# Tuning a minibinder against a LytTR-type domain

The starting design was a 93-residue minibinder that rested two helices and a loop against its target, an HTH LytTR-type domain-containing protein from Eubacteriales. All structures and binding outcomes here came from computation, and none was measured.

Target sequence: MEVEINLEPGRSEPKVIILTGEITPAVADLARRLTSGELRFLPGWQDGEVFLLDPKQIRRIWAEEQIVLARTENATFSLKLRLYELEDRLAGSSFLRVSHGEIVNFDHVKSLDFSMAGALSLRLDSGDAVFVSRRYMAKIKSYLGI

Starting binder: SRHPELTVEGLRKFLRTFEEVSDVRAFPDHVVFIVFDRKTKDVSNVTLYRLGPKLLYAEIPSNGGAEQARLVLQDVAEEFDAIVLDSNGEEIS

The binder's first helix met target Gln66 and His100, and Glu19, in the following loop, reached target Arg82, Leu83, Tyr84 and Arg97. The second helix laid Leu71, Asp75 and Glu78 along target residues 133 to 135. Each trial changed the running best, initially this design, and was compared with it.

## Trial 1: L71A and E78Y

With L71A and E78Y, the design was expected to be a much weaker binder. Leu71 had rested against target Arg135, while Glu78 had hydrogen-bonded to Ser133 and formed a salt bridge with Arg134. Alanine shortened one side chain and tyrosine removed the other's charge. No reliable bound arrangement emerged, and either change could have been responsible.

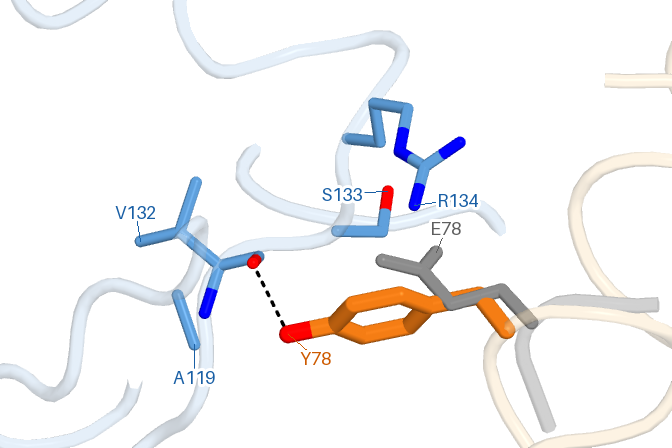
E78Y near target Ser133 and Arg134, with the old side chain gray, the new one orange and target residues blue. In every panel, a dashed line is a polar contact in that particular model; the text goes by what most predictions agree on, which may be fewer bonds.

## Trial 2: F18Y, E19K and E78A

Combining F18Y, E19K and E78A also gave a much weaker predicted binder, with no dependable pose. Phe18, which lay against target His100, gained only a hydroxyl. More drastically, lysine put a positive charge where Glu19 had paired with target Arg82 and Arg97, and alanine removed the acid facing Arg134. Repulsion and lost salt bridges seemed the likeliest causes.

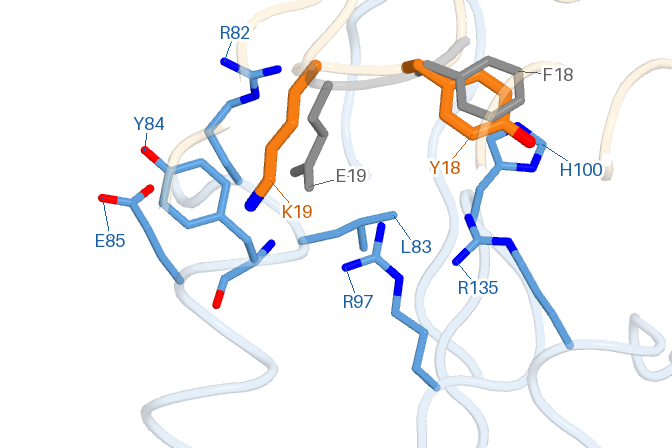
E19K and F18Y laid onto the earlier pose, near target Arg82, Tyr84, Arg97 and His100.

## Trial 3: L71Q and E78Q

The L71Q and E78Q variant was expected to bind far more weakly, and its placement was uncertain. Glutamine keeps glutamate's shape and can hydrogen-bond, but cannot form a salt bridge with target Arg134. That suggested charge mattered at position 78, although making Leu71 polar beside target Arg135 could also have hurt.

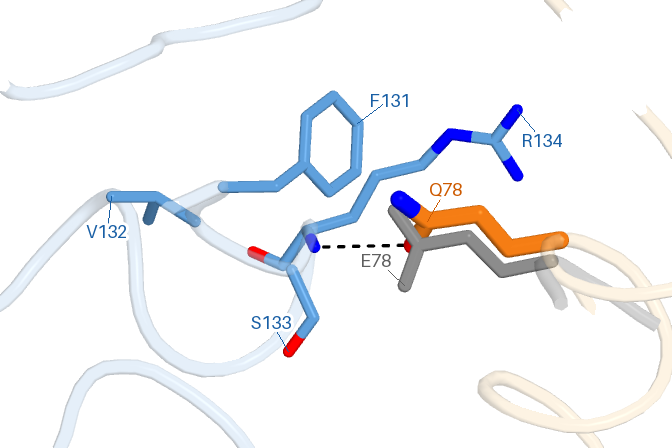
E78Q beside target Ser133 and Arg134.

## Trial 4: R2I, F14V and F18Y

A weaker binder was predicted for R2I, F14V and F18Y. Ile2 lost the contact Arg2 had made with target Phe131, and Val14 fell short of His100, though Tyr18 still lay against that histidine. Binder Glu19 also let go of target Arg82, and Asp75 stopped packing against Arg135. The losses were too scattered to pin on one change.

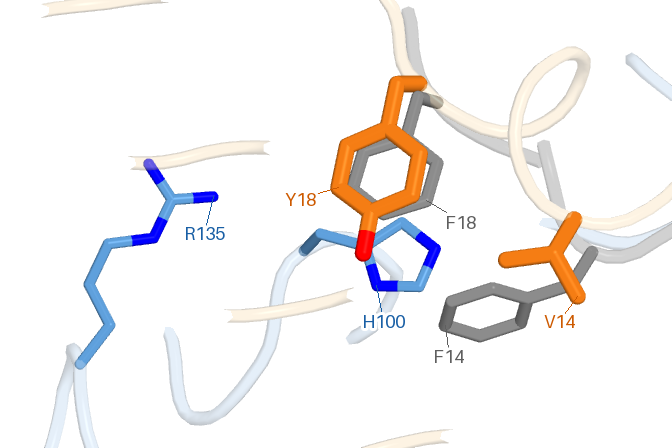
F18Y and F14V with target His100 and Arg135.

## Trial 5: E19Y and D75V

After E19Y and D75V, expected binding was much weaker and the model could not settle on a complex. Glu19 had paired with target Arg82 and Arg97, and Asp75 with Arg135. Neither replacement was charged, so those arginines probably lost their partners.

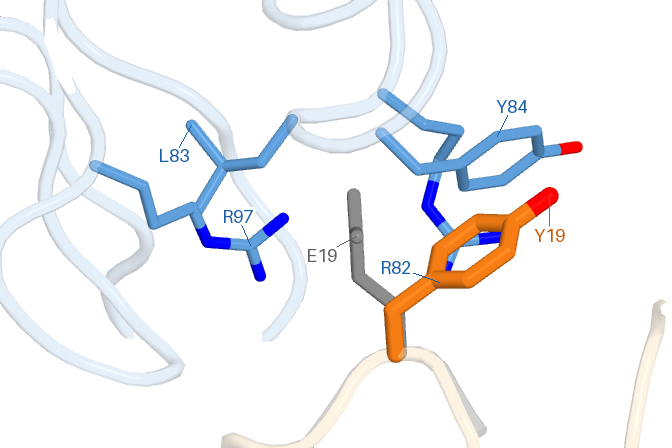
E19Y laid onto the earlier pose, among target Arg82, Leu83, Tyr84 and Arg97.

## Trial 6: E19D and G65A

E19D with G65A was expected to be a stronger binder and became the running best. Although shorter, Asp19 kept the salt bridges to target Arg82 and Arg97 and the hydrogen bonds to the backbone of Leu83 and Tyr84. Binder Thr17 gained contact with target Ala63, while Glu78 lost its hydrogen bond to Ser133.

Binder position 65, in a loop, had no lasting target contact before or after. Alanine may have stiffened that loop, or the shorter acid may have fitted better, but the trial could not separate the two.

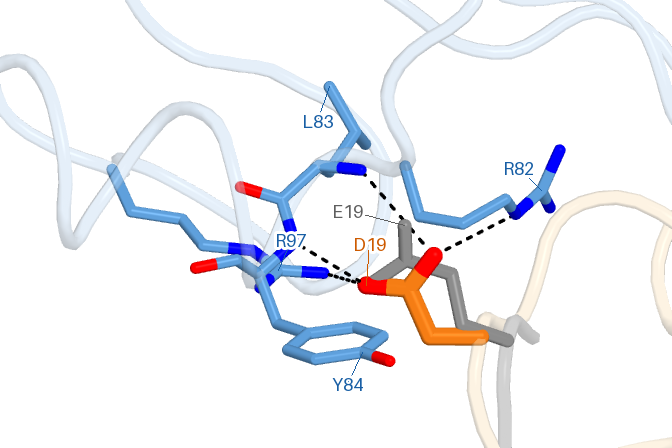
E19D with target Arg82, Leu83, Tyr84 and Arg97.

## Trial 7: K13R and E20D

K13R and E20D left predicted binding about the same, so the running best stood. Lys13 had only grazed target Glu65, whereas arginine formed a salt bridge with it. Position 20 made no consistent contact, but neighboring Asp19 lost its bridge to target Arg82, possibly offsetting any gain.

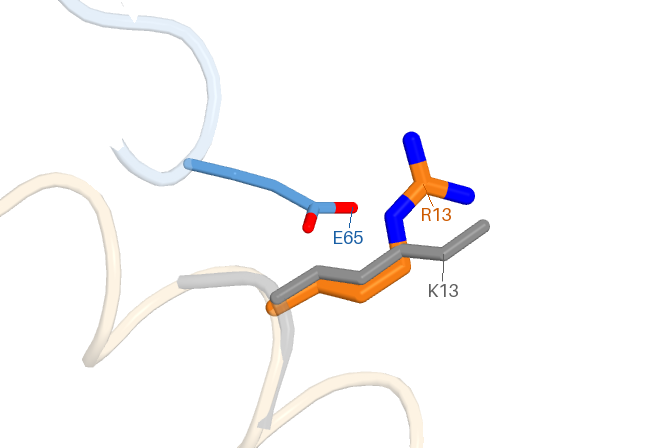
K13R next to target Glu65.

## Trial 8: L55G and Y57K

The design carrying L55G and Y57K was expected to be a stronger binder, and both changes were kept. These positions sat in the binder's fourth strand, and neither the old nor the new residues held any contact with the target. The contacts did not explain the improvement.

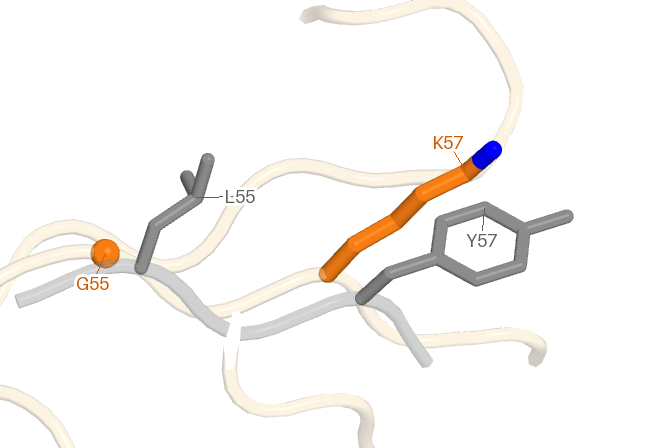
L55G and Y57K, with no target residue close enough to be drawn.

## Trial 9: K13R and R50Y

Pairing K13R with R50Y made no real difference to expected binding, and neither was kept. Arg13 again bridged to target Glu65, while position 50, in the third strand, stayed out of the interface. This salt bridge had now appeared twice without benefit, perhaps because exposed charges give up favorable interactions with water when they pair.

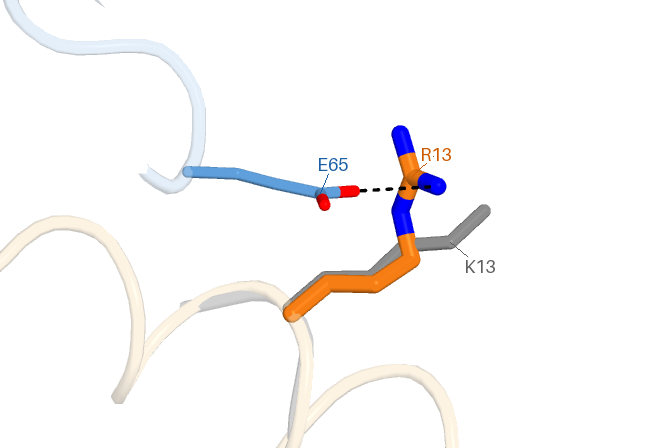
K13R and target Glu65.

## Trial 10: F14G, E20D and E79D

Together, F14G, E20D and E79D yielded a stronger predicted binder, the new running best. Gly14 only brushed target His100, where Phe14 had packed against it. In the second helix, Asp79 hydrogen-bonded to that histidine, which Glu79 had not done, and Asp75 now packed against it too.

Trading an aromatic contact for a polar one may have suited His100, though no change was tested alone. Asp20 stayed out of contact, and Asp19 again lost its salt bridge to target Arg82.

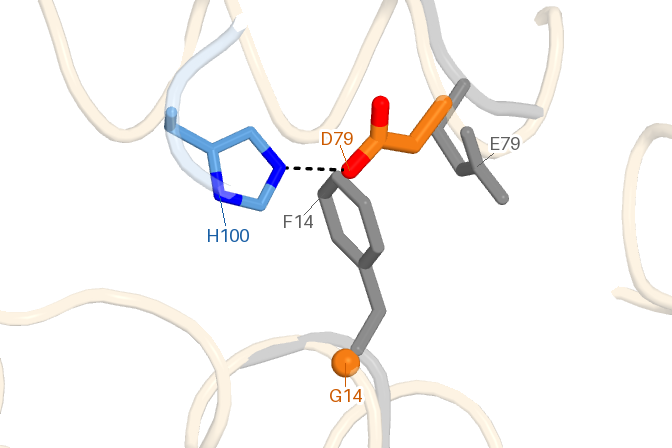
F14G and E79D around target His100.

## Trial 11: F18H and D75T

Expected binding fell sharply with F18H and D75T, and no trustworthy pose was found. Phe18 and Asp75 had both lain against target His100, with Asp75 also pairing with Arg135. A smaller, more polar ring and an uncharged threonine plausibly undermined that patch together.

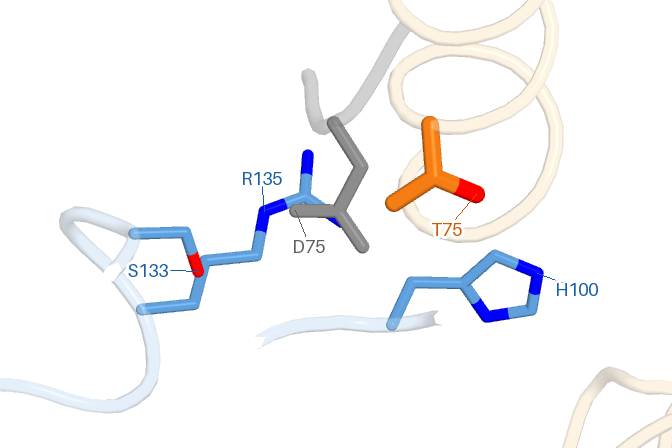
D75T near target His100, Ser133 and Arg135.

## Trial 12: P53S and D79H

P53S plus D79H was expected to be a weaker binder. His79 did not reproduce Asp79's hydrogen bond to target His100, and binder Asp75 lost its packing there as well. Position 53, in a loop, had no stable target contact either way. This supported a role for Asp79, although losing the proline could have affected the fold.

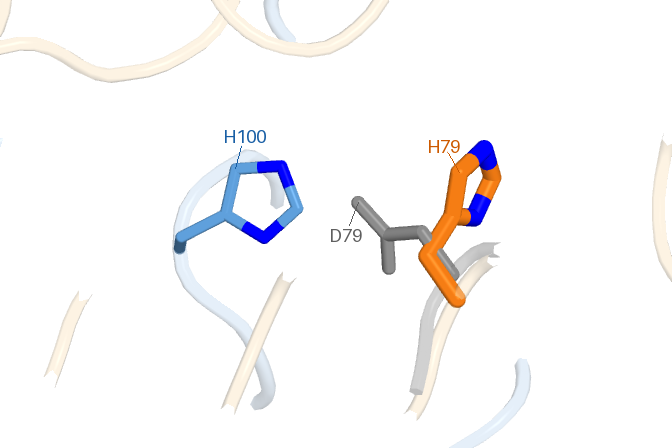
D79H beside target His100.

## Trial 13: R16Q and E78V

For R16Q and E78V, the prediction was a far weaker binder with no well-defined position on the target. In the running best, Arg16 paired with target Glu65 and lay against Gln66, while Glu78 bonded to Ser133 and Arg134. Each change removed a complementary charge, and valine could offer no side-chain hydrogen bond either.

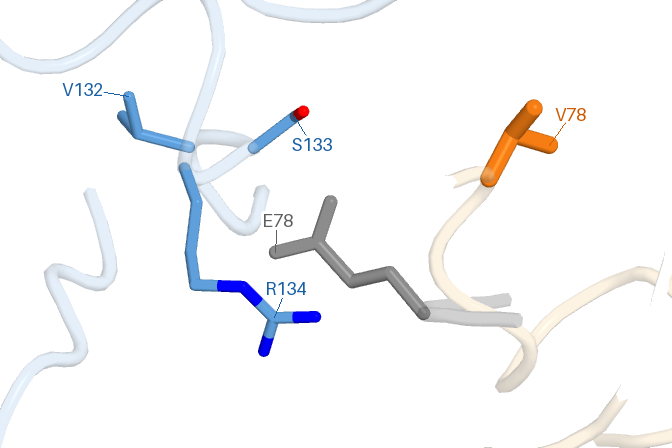
E78V laid onto the earlier pose, near target Val132, Ser133 and Arg134.

## Trial 14: R16Y and T17G

R16Y and T17G produced a design expected to bind more weakly. Tyr16 still lay against target Glu65 and Gln66 but could not keep the salt bridge. Thr17 had packed against target Ala63 and Glu64, whereas glycine only skimmed Ala63, His100 and Gly101. Lost charge, lost packing or a more flexible first helix could each have contributed.

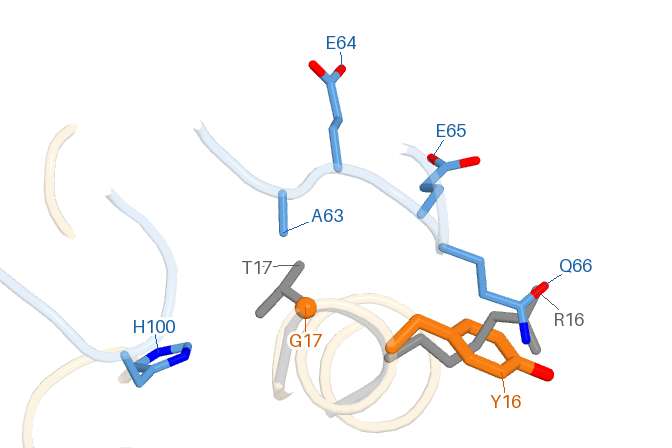
T17G and R16Y with target Ala63, Glu64, Glu65, Gln66 and His100.

## Trial 15: R2E, L71Y and D79K

With R2E, L71Y and D79K, a much weaker binder was expected, and the complex could not be modelled reliably. Arg2, against target Phe131, and Asp79, bonded to His100, both had their charges reversed. Tyrosine also added bulk where Leu71 had met target Arg135. Any of these could have disrupted the fit.

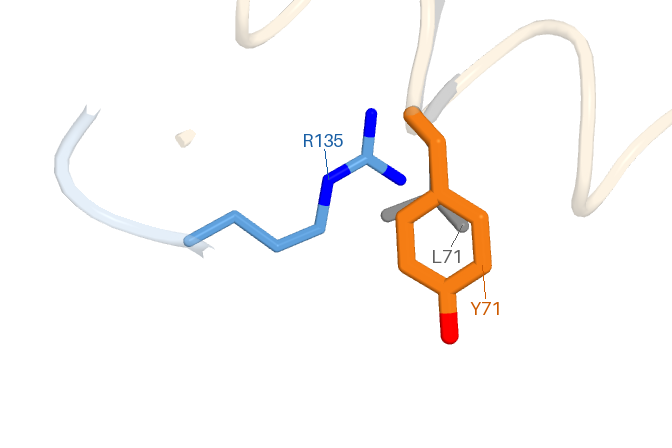
L71Y next to target Arg135.

## Trial 16: D19F, L71I and E78Q

Predicted binding was far weaker for D19F, L71I and E78Q, again without a dependable pose. Isoleucine was a modest change beside target Arg135. Phenylalanine, however, could replace neither Asp19's salt bridge to target Arg97 nor a side-chain hydrogen bond to the Tyr84 backbone, and glutamine neutralized the partner of Arg134. The missing acids were the likelier explanation.

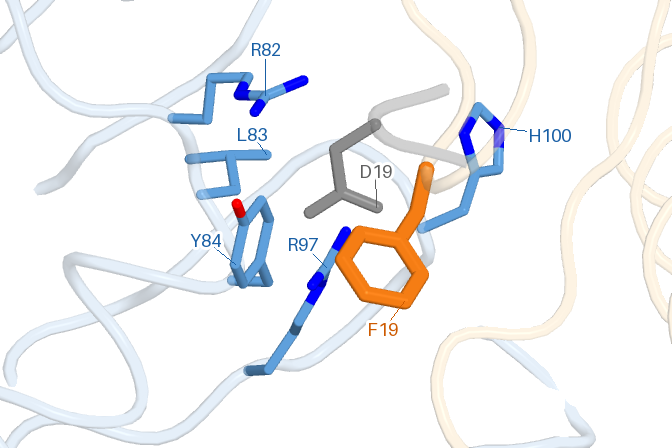
D19F laid onto the earlier pose, near target Arg82, Tyr84 and Arg97.

## What this target wants from a binder

The best design came from trial 10 and carried F14G, E19D, E20D, L55G, Y57K, G65A and E79D. It was expected to be a much stronger binder than the start, and its interface was modelled with confidence.

Final binder: SRHPELTVEGLRKGLRTFDDVSDVRAFPDHVVFIVFDRKTKDVSNVTLYRLGPKGLKAEIPSNGAAEQARLVLQDVAEDFDAIVLDSNGEEIS

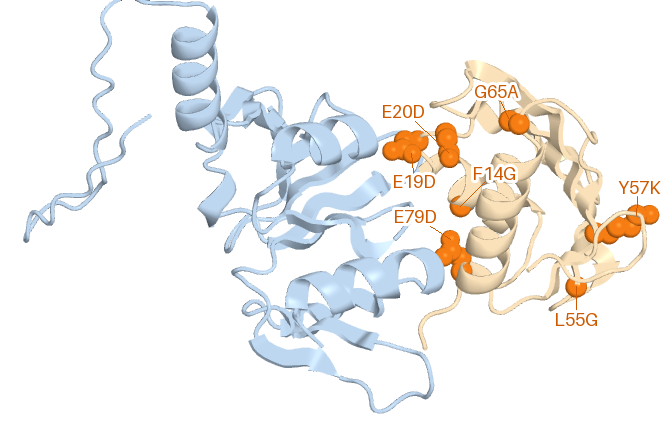
The final complex, with the target pale blue, the binder pale orange and side chains that differ from the start as orange spheres.

Above all, the predictions favored acids facing the target's arginines: Asp19 at Arg97 and the Tyr84 backbone, Asp75 at Arg135, and Glu78 at Ser133 and Arg134. Every variant that lost one of these acids fared far worse, though always alongside other changes.

At target His100, the favored arrangement was Phe18 for packing and Asp79 for hydrogen bonding, with no large side chain required at position 14. Target residues 63 to 66 were met by Thr17 and the basic Arg12, Lys13 and Arg16, and arginine at 13 added no evident benefit. Binder Arg2, Arg38 and Leu71 completed the interface against target Phe131, Tyr84 and Arg135, respectively.

The predictions argued against neutralizing or reversing the interface acids and, less firmly, against replacing Arg16, Thr17 or Leu71. They favored keeping those charges matched while adjusting side-chain length and exploring positions outside the interface.